Substitutions in a minibinder against a SEC-C motif-containing protein

The target was a SEC-C motif-containing protein from Bacteroidota.

Target sequence: MYSIFKKIKLIRQAALAKNHFSNDEIVPAAVTQFICCDCGQENSVKIFPYESGFPIFQIYDEDKVLSRNELLENKIVTETSRRISYLGELTVNDLPTLYFGTDCQNCYSKYFCVFSYGEWQPGLTLLKISGVWEYEELE

Starting binder sequence: MRRRRRRLLRALRFLRRELERLEKKNPDSKLIKTIRRILKMLKFALDDPDDDPTDSEIEYVKYLARRAIRRARQ

Modelled complex:
């Protein structure tokens, strides 16, 4: 898992086995798989709460990696409600939202993953993966 | 309420010190702006007594701060 600082272009969304995890399913990590768009390799994704990912605002601040419009149009995030807007303007389910880059283990094609984690309602903690997208760097 | 504010103040002080260190060590680091934005989050949470952050929101901001500083030290 790595941070992304270069401008990118999203290519297509990868198939993802599971995208929702409640607190009893995160023991101690949310584990799922995506299928590489290029080679068909199954890739394991393991997300540890408060250990995995980088703030999503690194992606859209100054439109450095992806613009706010690109994130909204691809339905990666939504506009954050007033209550939680201090964590950023764009979130998944009004929860703290993070991203990471990862490569296919077989062909090394590049993937952009976005997820949120936090208390969704009293007694229920939710990890939601918005999706996994193949991307290319724009230089 | 009071316990959450104390935790936020500790996080704020810690992150401010680490930002000063990063600015001296690597003033061109792309992480400086990220850390400043996290400081804004902490200040906003402290200024609104009626809308205190949850424990998970506090842990998120603390995680982001530690992550950014760790990468800055690489």
């Amino acid at each position: 898992m790595y941070s992304i600082f270069k401008k990118i272009k999203l290519i297509r969304q990868a198939a993802l086995a599971k995208n929702h995890f409640s607190n009893d399913e995160i023991v101690p990590a949310a584990v799922t798989q995506f299928i590489c768009c290029d080679c068909g390799q199954e890739n394991s994704v393991k997300i540890f709460p408060y250990e995995s990912g980088f703030p999503i605002f690194q992606i859209y601040d100054e439109d450095k990696v992806l613009s706010r419009n690109e994130l909204l149009e691809n339905k990666i995030v939504t506009e954050t409600s007033r209550r939680i807007s201090y964590l950023g303007e764009l979130t998944v389910n009004d929860l703290p939202t993070l991203y990471f880059g990862t490569d296919c283990q077989n062909c090394y094609s590049k993937y952009f993953c976005v997820f949120s984690y936090g208390e969704w309602q009293p007694g229920l903690t939710l990890l939601k993966i918005s999706g996994v997208w193949e991307y290319e760097e724009l230089e | 309420m009071r316990r959450r504010r104390r935790r936020l103040l500790r996080a704020l002080r810690f992150l401010r010190r680490e930002l000063e260190r990063l600015e001296k060590k690597n003033p061109d680091s792309k992480l400086i702006k990220t850390i400043r934005r996290i400081l804004k989050m902490l200040k906003f949470a402290l200024d609104d007594p009626d809308d205190d952050p949850t424990d998970s929101e506090i842990e998120y901001v603390k995680y982001l701060a530690r992550r950014a500083i760790r990468r800055a030290r690489q």

All structures and binding effects described here were predicted by computation, and none was measured.

The first design carried R67N, in the binder's third helix, and was predicted to bind about as tightly as the parent sequence, meaning the best design so far. Both arginine and asparagine rested against target F54, which suggested that this contact needed neither length nor positive charge. The substitution was not kept.

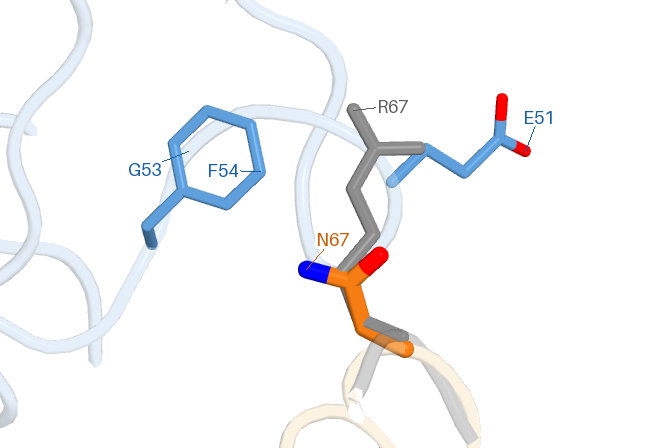
R67N beside target E51, G53 and F54, with the old side chain in gray, the new one in orange and target residues in blue. Each close-up shows one of several predicted models, with close polar atoms joined by dashes; the text counts only contacts that most of the models share.

As a result of R37H and F44Y, both in helix 2, much predicted affinity was lost. Binder R37 had lain against target F57 and formed salt bridges with D61 and E89, while binder F44 had touched target Y86. The variant could not be placed reliably. A short, mostly neutral histidine would probably lose those bridges, although this design did not separate the substitutions.

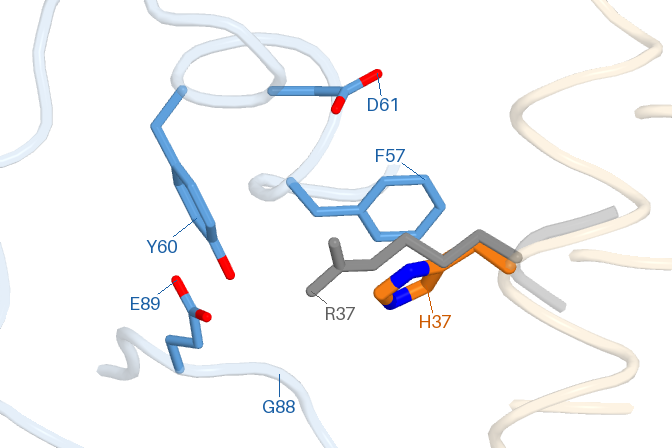
R37H with target F57, D61 and E89.

With Y63Q alone, in helix 3, modelled binding went down. The tyrosine had contacted target Y50, E51 and L98 and hydrogen bonded to the backbone of E51 and G53. Glutamine gave no dependable complex. It can form hydrogen bonds, but presumably lacked the ring's reach and flat surface.

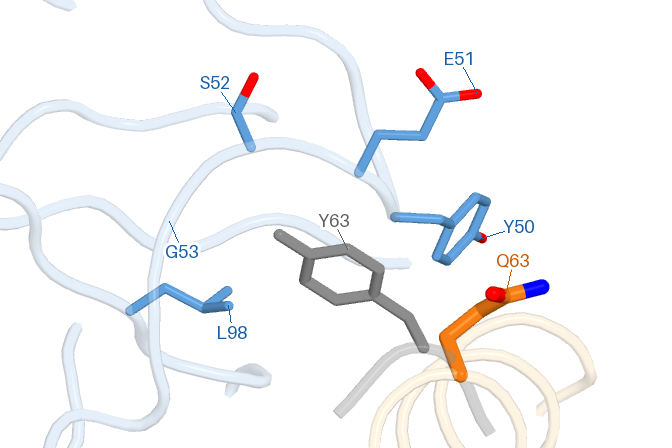
Y63Q with target Y50, E51, G53 and L98.

The computed outcome for R37E, M41Y and A45W in helix 2, with Y60L in helix 3, was a large loss against the parent sequence. Binder M41 had touched target F57, Y86 and L87, binder A45 had grazed target Y86, and binder Y60 had covered target L87, P96 and L98. No clear binding mode emerged. An acid facing target D61 and E89 and crowding near Y86 were both plausible causes.

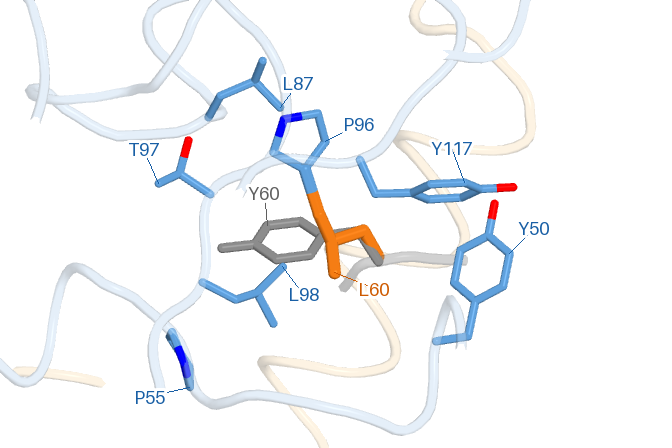
Y60L with target L87, P96 and L98.

As a result of F44L, E57K, Y60V and R67E, predicted affinity decreased sharply. Binder E57, in helix 3, had formed a salt bridge with target R83 and a hydrogen bond with Y86, so lysine would have brought like charges together. Binder positions 44 and 60 also lost their rings. The complex was uncertain, and no single substitution could be blamed.

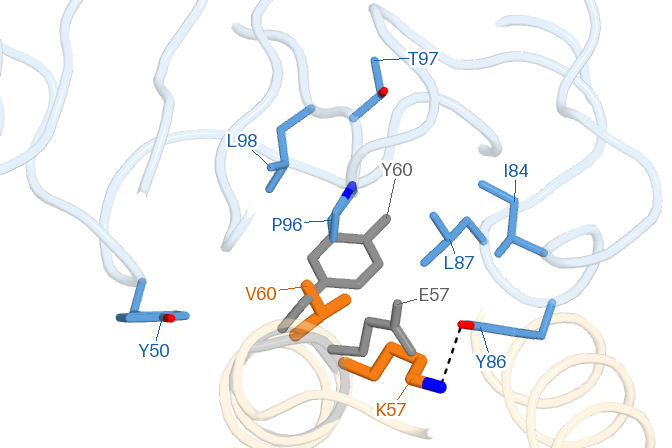
Y60V and E57K with target Y86, L87, P96 and L98.

The variant with D51E, in the loop before helix 3, and R67K was predicted to bind worse. Binder D51 had paired with target R83, but the longer glutamate found no stable partner. Binder K67 stayed on target F54 and hydrogen bonded to the G53 backbone. Binder R37 also gained a hydrogen bond to target Y60, and binder A45 met target Y86. These additions apparently did not offset the lost loop contact.

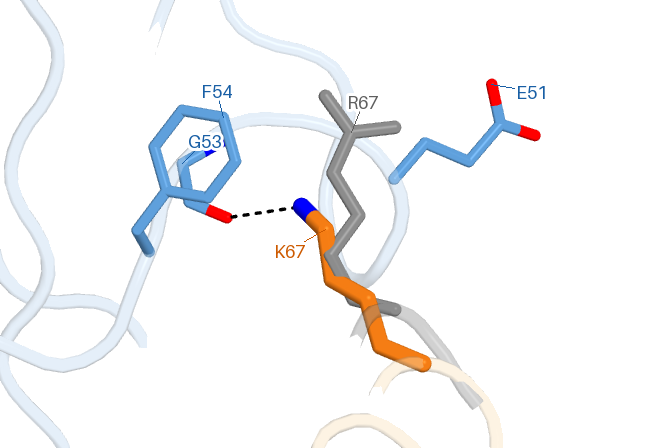
R67K with target E51, G53 and F54.

Following E57Y, the binder was expected to bind less tightly. The tyrosine lay against target Y86 and L87 and hydrogen bonded to the Y86 backbone, but the salt bridge to R83 was gone. Binder M41 lost target Y86 and binder Y60 lost target L87, although binder A45 and R67 gained contacts. A ring seemed a poor exchange for the charge pair, and the starting binder remained the parent sequence.

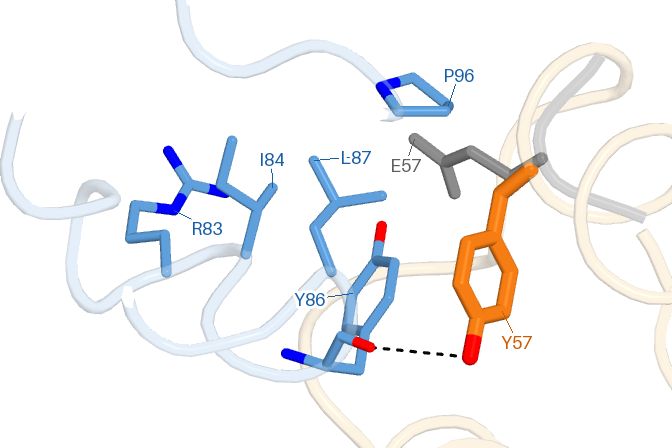
E57Y with target R83, Y86 and L87.

As a result of K30R, in the loop before helix 2, and K33P, M41I and F44Y within that helix, a great deal of predicted affinity was gained. Binder K30 had sat near the like charge of target K64, whereas R30 rested on target F5. Binder P33 gave up a salt bridge with target E62 and only brushed K64, though proline is often well tolerated near the start of a helix. Binder I41 kept the hydrophobic contacts with target F57, Y86 and L87, and binder Y44 stayed on target Y86. Elsewhere, binder S56 settled against target E119 and binder R67 hydrogen bonded to the target G53 backbone. Less repulsion and a better hydrophobic fit may both have helped, but neither was isolated. All four substitutions entered the parent sequence.

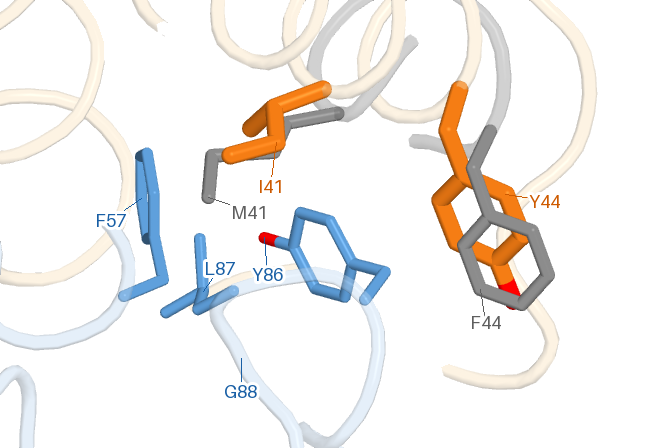
M41I and F44Y with target F57, Y86 and L87.

With Y63W and R67V, computed binding went down steeply. Tryptophan reached target P49, L98, F115 and Y117 and kept a hydrogen bond to the S52 backbone, but lost those to E51 and G53. Valine still touched target F54 but lost arginine's backbone hydrogen bonds, and binder I41 and S56 shed contacts too. Added nonpolar surface apparently could not replace a polar fit to this target loop.

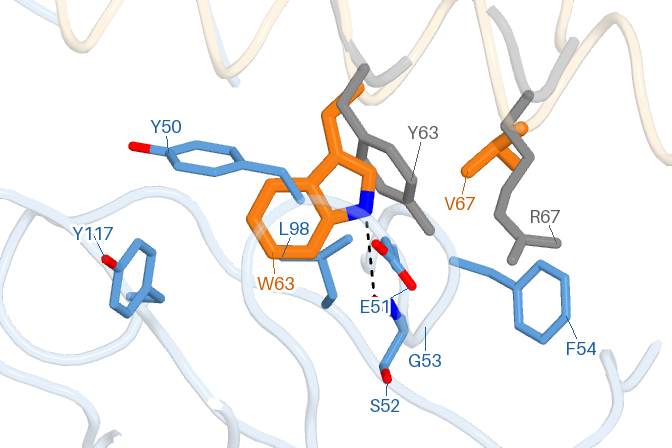
Y63W and R67V with target Y50, E51, S52, G53, F54 and Y117.

The predicted outcome for D51L and E59N, compared with the parent sequence, was a gain. Binder D51 had been touching target R83, by now without a salt bridge, and leucine lay against target Y86 instead, a reasonable partner for a nonpolar side chain. In helix 3, binder N59 kept glutamate's contact with target Y50, while binder R67 lost its hydrogen bond to target G53. The new leucine contact was a plausible but unproven cause, and both substitutions were carried forward.

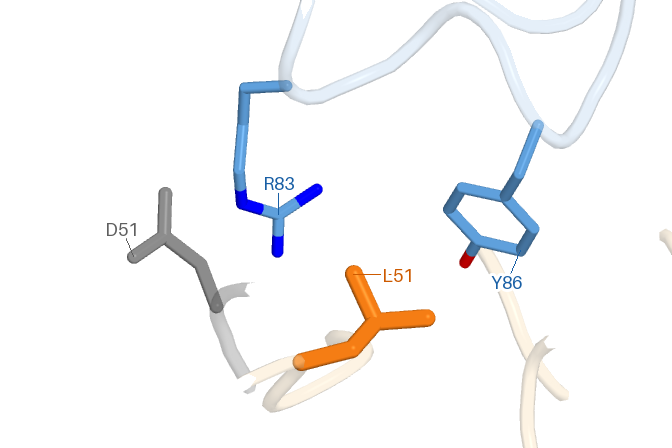
D51L with target R83 and Y86.

As a result of R37W, A45G, S56H and Y63F, modelled affinity decreased greatly, and no reliable complex was found. Binder position 37 lost the charge that had paired with target D61 and E89, and position 63 lost its hydroxyl. Histidine replaced a small helix 3 serine that had hydrogen bonded to the target E119 backbone, and glycine may have loosened helix 2. Any of these could have contributed.

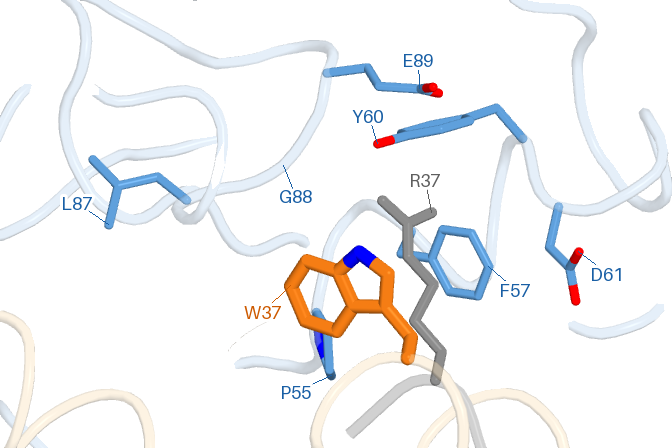
R37W with target F57, D61 and E89.

The variant with R37H and L64I was predicted to bind far worse. Binder L64, in helix 3, had sat against target P55 and F57, and isoleucine preserved its nonpolar character. Histidine again removed the partner of target D61 and E89, making it the likelier cause, although the new contacts could not be established.

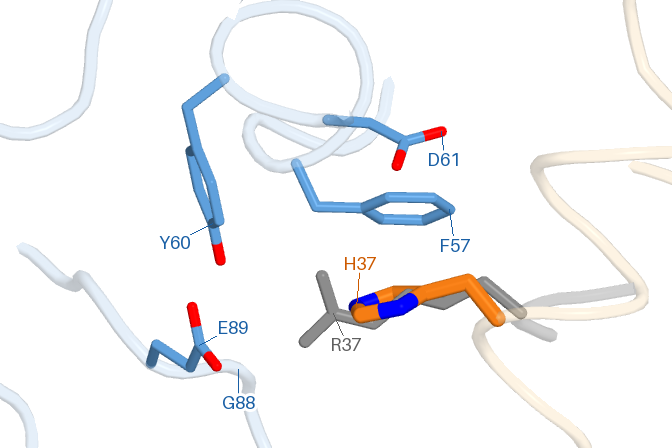
R37H with target F57, Y60, D61 and E89.

Following R30A, L31Y, R37Q and R67K, the binder was expected to bind much less tightly. Binder R30 had rested on target F5, which binder L31 had grazed from the start of helix 2. The variant had no convincing placement. Glutamine at binder position 37 was polar but could not form salt bridges, which may have compounded the changes near target F5.

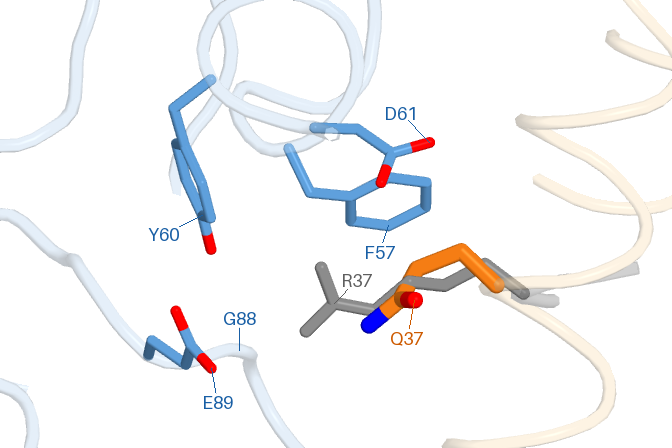
R37Q with target F57, D61 and E89.

As a result of R37Y, S56F, Y60I and R71W, much computed affinity was lost. Binder R71, late in helix 3, had hydrogen bonded to target S3 and touched F54. Bulky rings thus replaced polar partners at binder positions 37, 56 and 71, while position 60 lost its ring over target L87, P96 and L98. The structure was too uncertain to separate these effects.

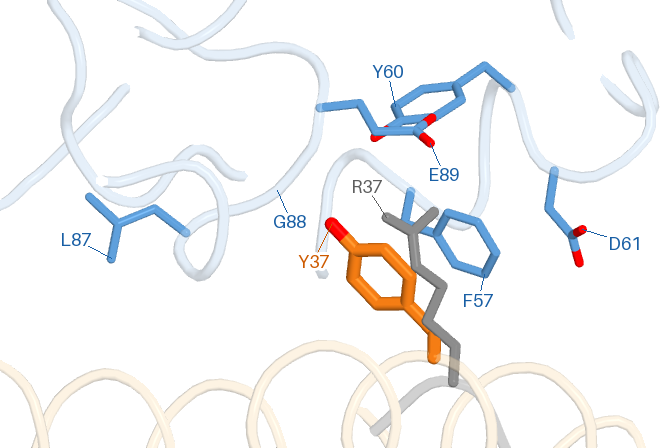
R37Y with target F57, D61, L87 and E89.

With R37I, Y44F, D52Y and Y63S, predicted binding fell a long way, again without a trustworthy complex. Binder D52, in the loop, had hydrogen bonded to target R83 through its own backbone, and binder position 44 remained aromatic. Losing the charge at binder position 37 and the ring at 63 therefore seemed the more disruptive changes.

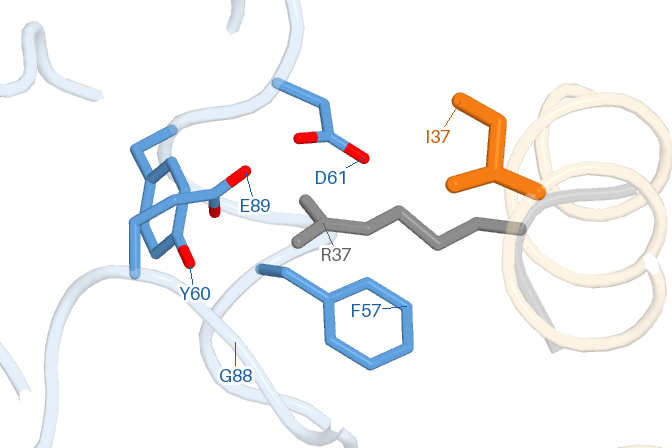
R37I, with the variant laid onto the earlier design's pose, near target F57, D61 and E89.

The modelled outcome for L64I alone was a gain over the parent sequence, and it was kept. Isoleucine met target P55 and F57 as leucine had, while binder T34 in helix 2 gained a hydrogen bond to target Q58 and binder Y63 regained target L98. Moving the side chain's branch may have seated both helices better. The result also pointed to R37H as the cause of the earlier loss when the two were combined.

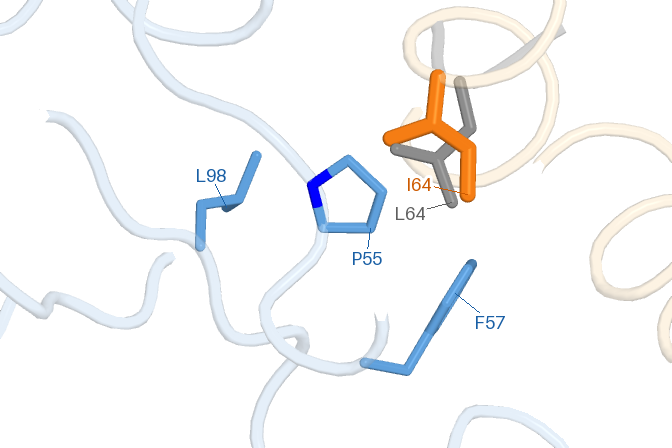
L64I with target P55, F57 and L98.

As a result of S56A and Y63Q, predicted affinity decreased sharply, and neither was kept. Binder S56 had hydrogen bonded to target Y50 through its own backbone and also to the target E119 backbone, while binder Y63 had bonded to the target backbone from E51 to G53. No dependable complex remained. The loss agreed with the earlier Y63Q result, and removing the serine hydroxyl may have deepened it.

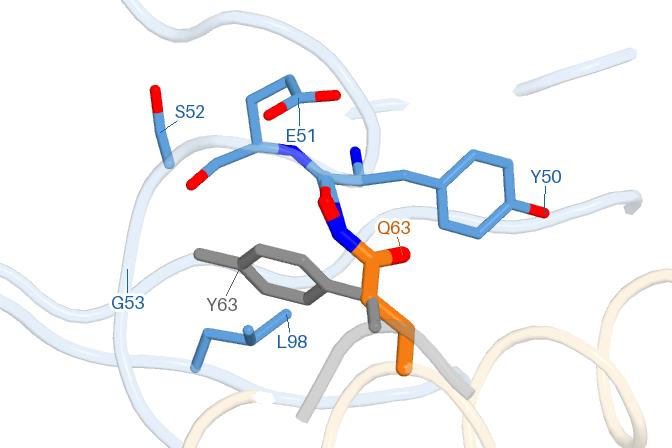
Y63Q with target Y50, E51, S52, G53 and L98.

The best design combined K30R, K33P, M41I, F44Y, D51L, E59N and L64I. It was predicted to bind far better than the starting binder, with a confidently modelled interface.

Final binder sequence: MRRRRRRLLRALRFLRRELERLEKKNPDSRLIPTIRRILKILKYALDDPDLDPTDSEINYVKYIARRAIRRARQ

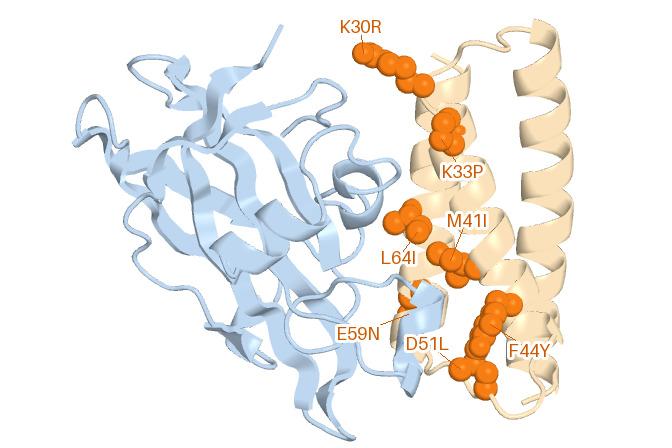
The final complex, with the target in pale blue, the binder in pale orange and side chains that differ from the start as orange spheres.

Overall, the predictions favored a binder that laid helices 2 and 3 over a hydrophobic patch and matched the charges around it. Binder I41, I64 and Y60 covered target P55, F57, L87, P96 and L98, while binder Y44, A45 and L51 gathered around target Y86. Arginine was favored at binder position 37 for target D61 and E89, glutamate at binder position 57 for target R83, and tyrosine at binder position 63 for the target loop from Y50 to G53. Binder S56 supplied a small polar contact, and position 67 tolerated asparagine.

The predictions disfavored exchanging binder E57 for a ring or Y63 for glutamine, each of which lost ground alone. Every design that replaced binder R37, S56 or Y60 fared far worse, though always with other substitutions present. The predicted gains came from keeping these residues while adjusting the nonpolar fit and the edges of the interface.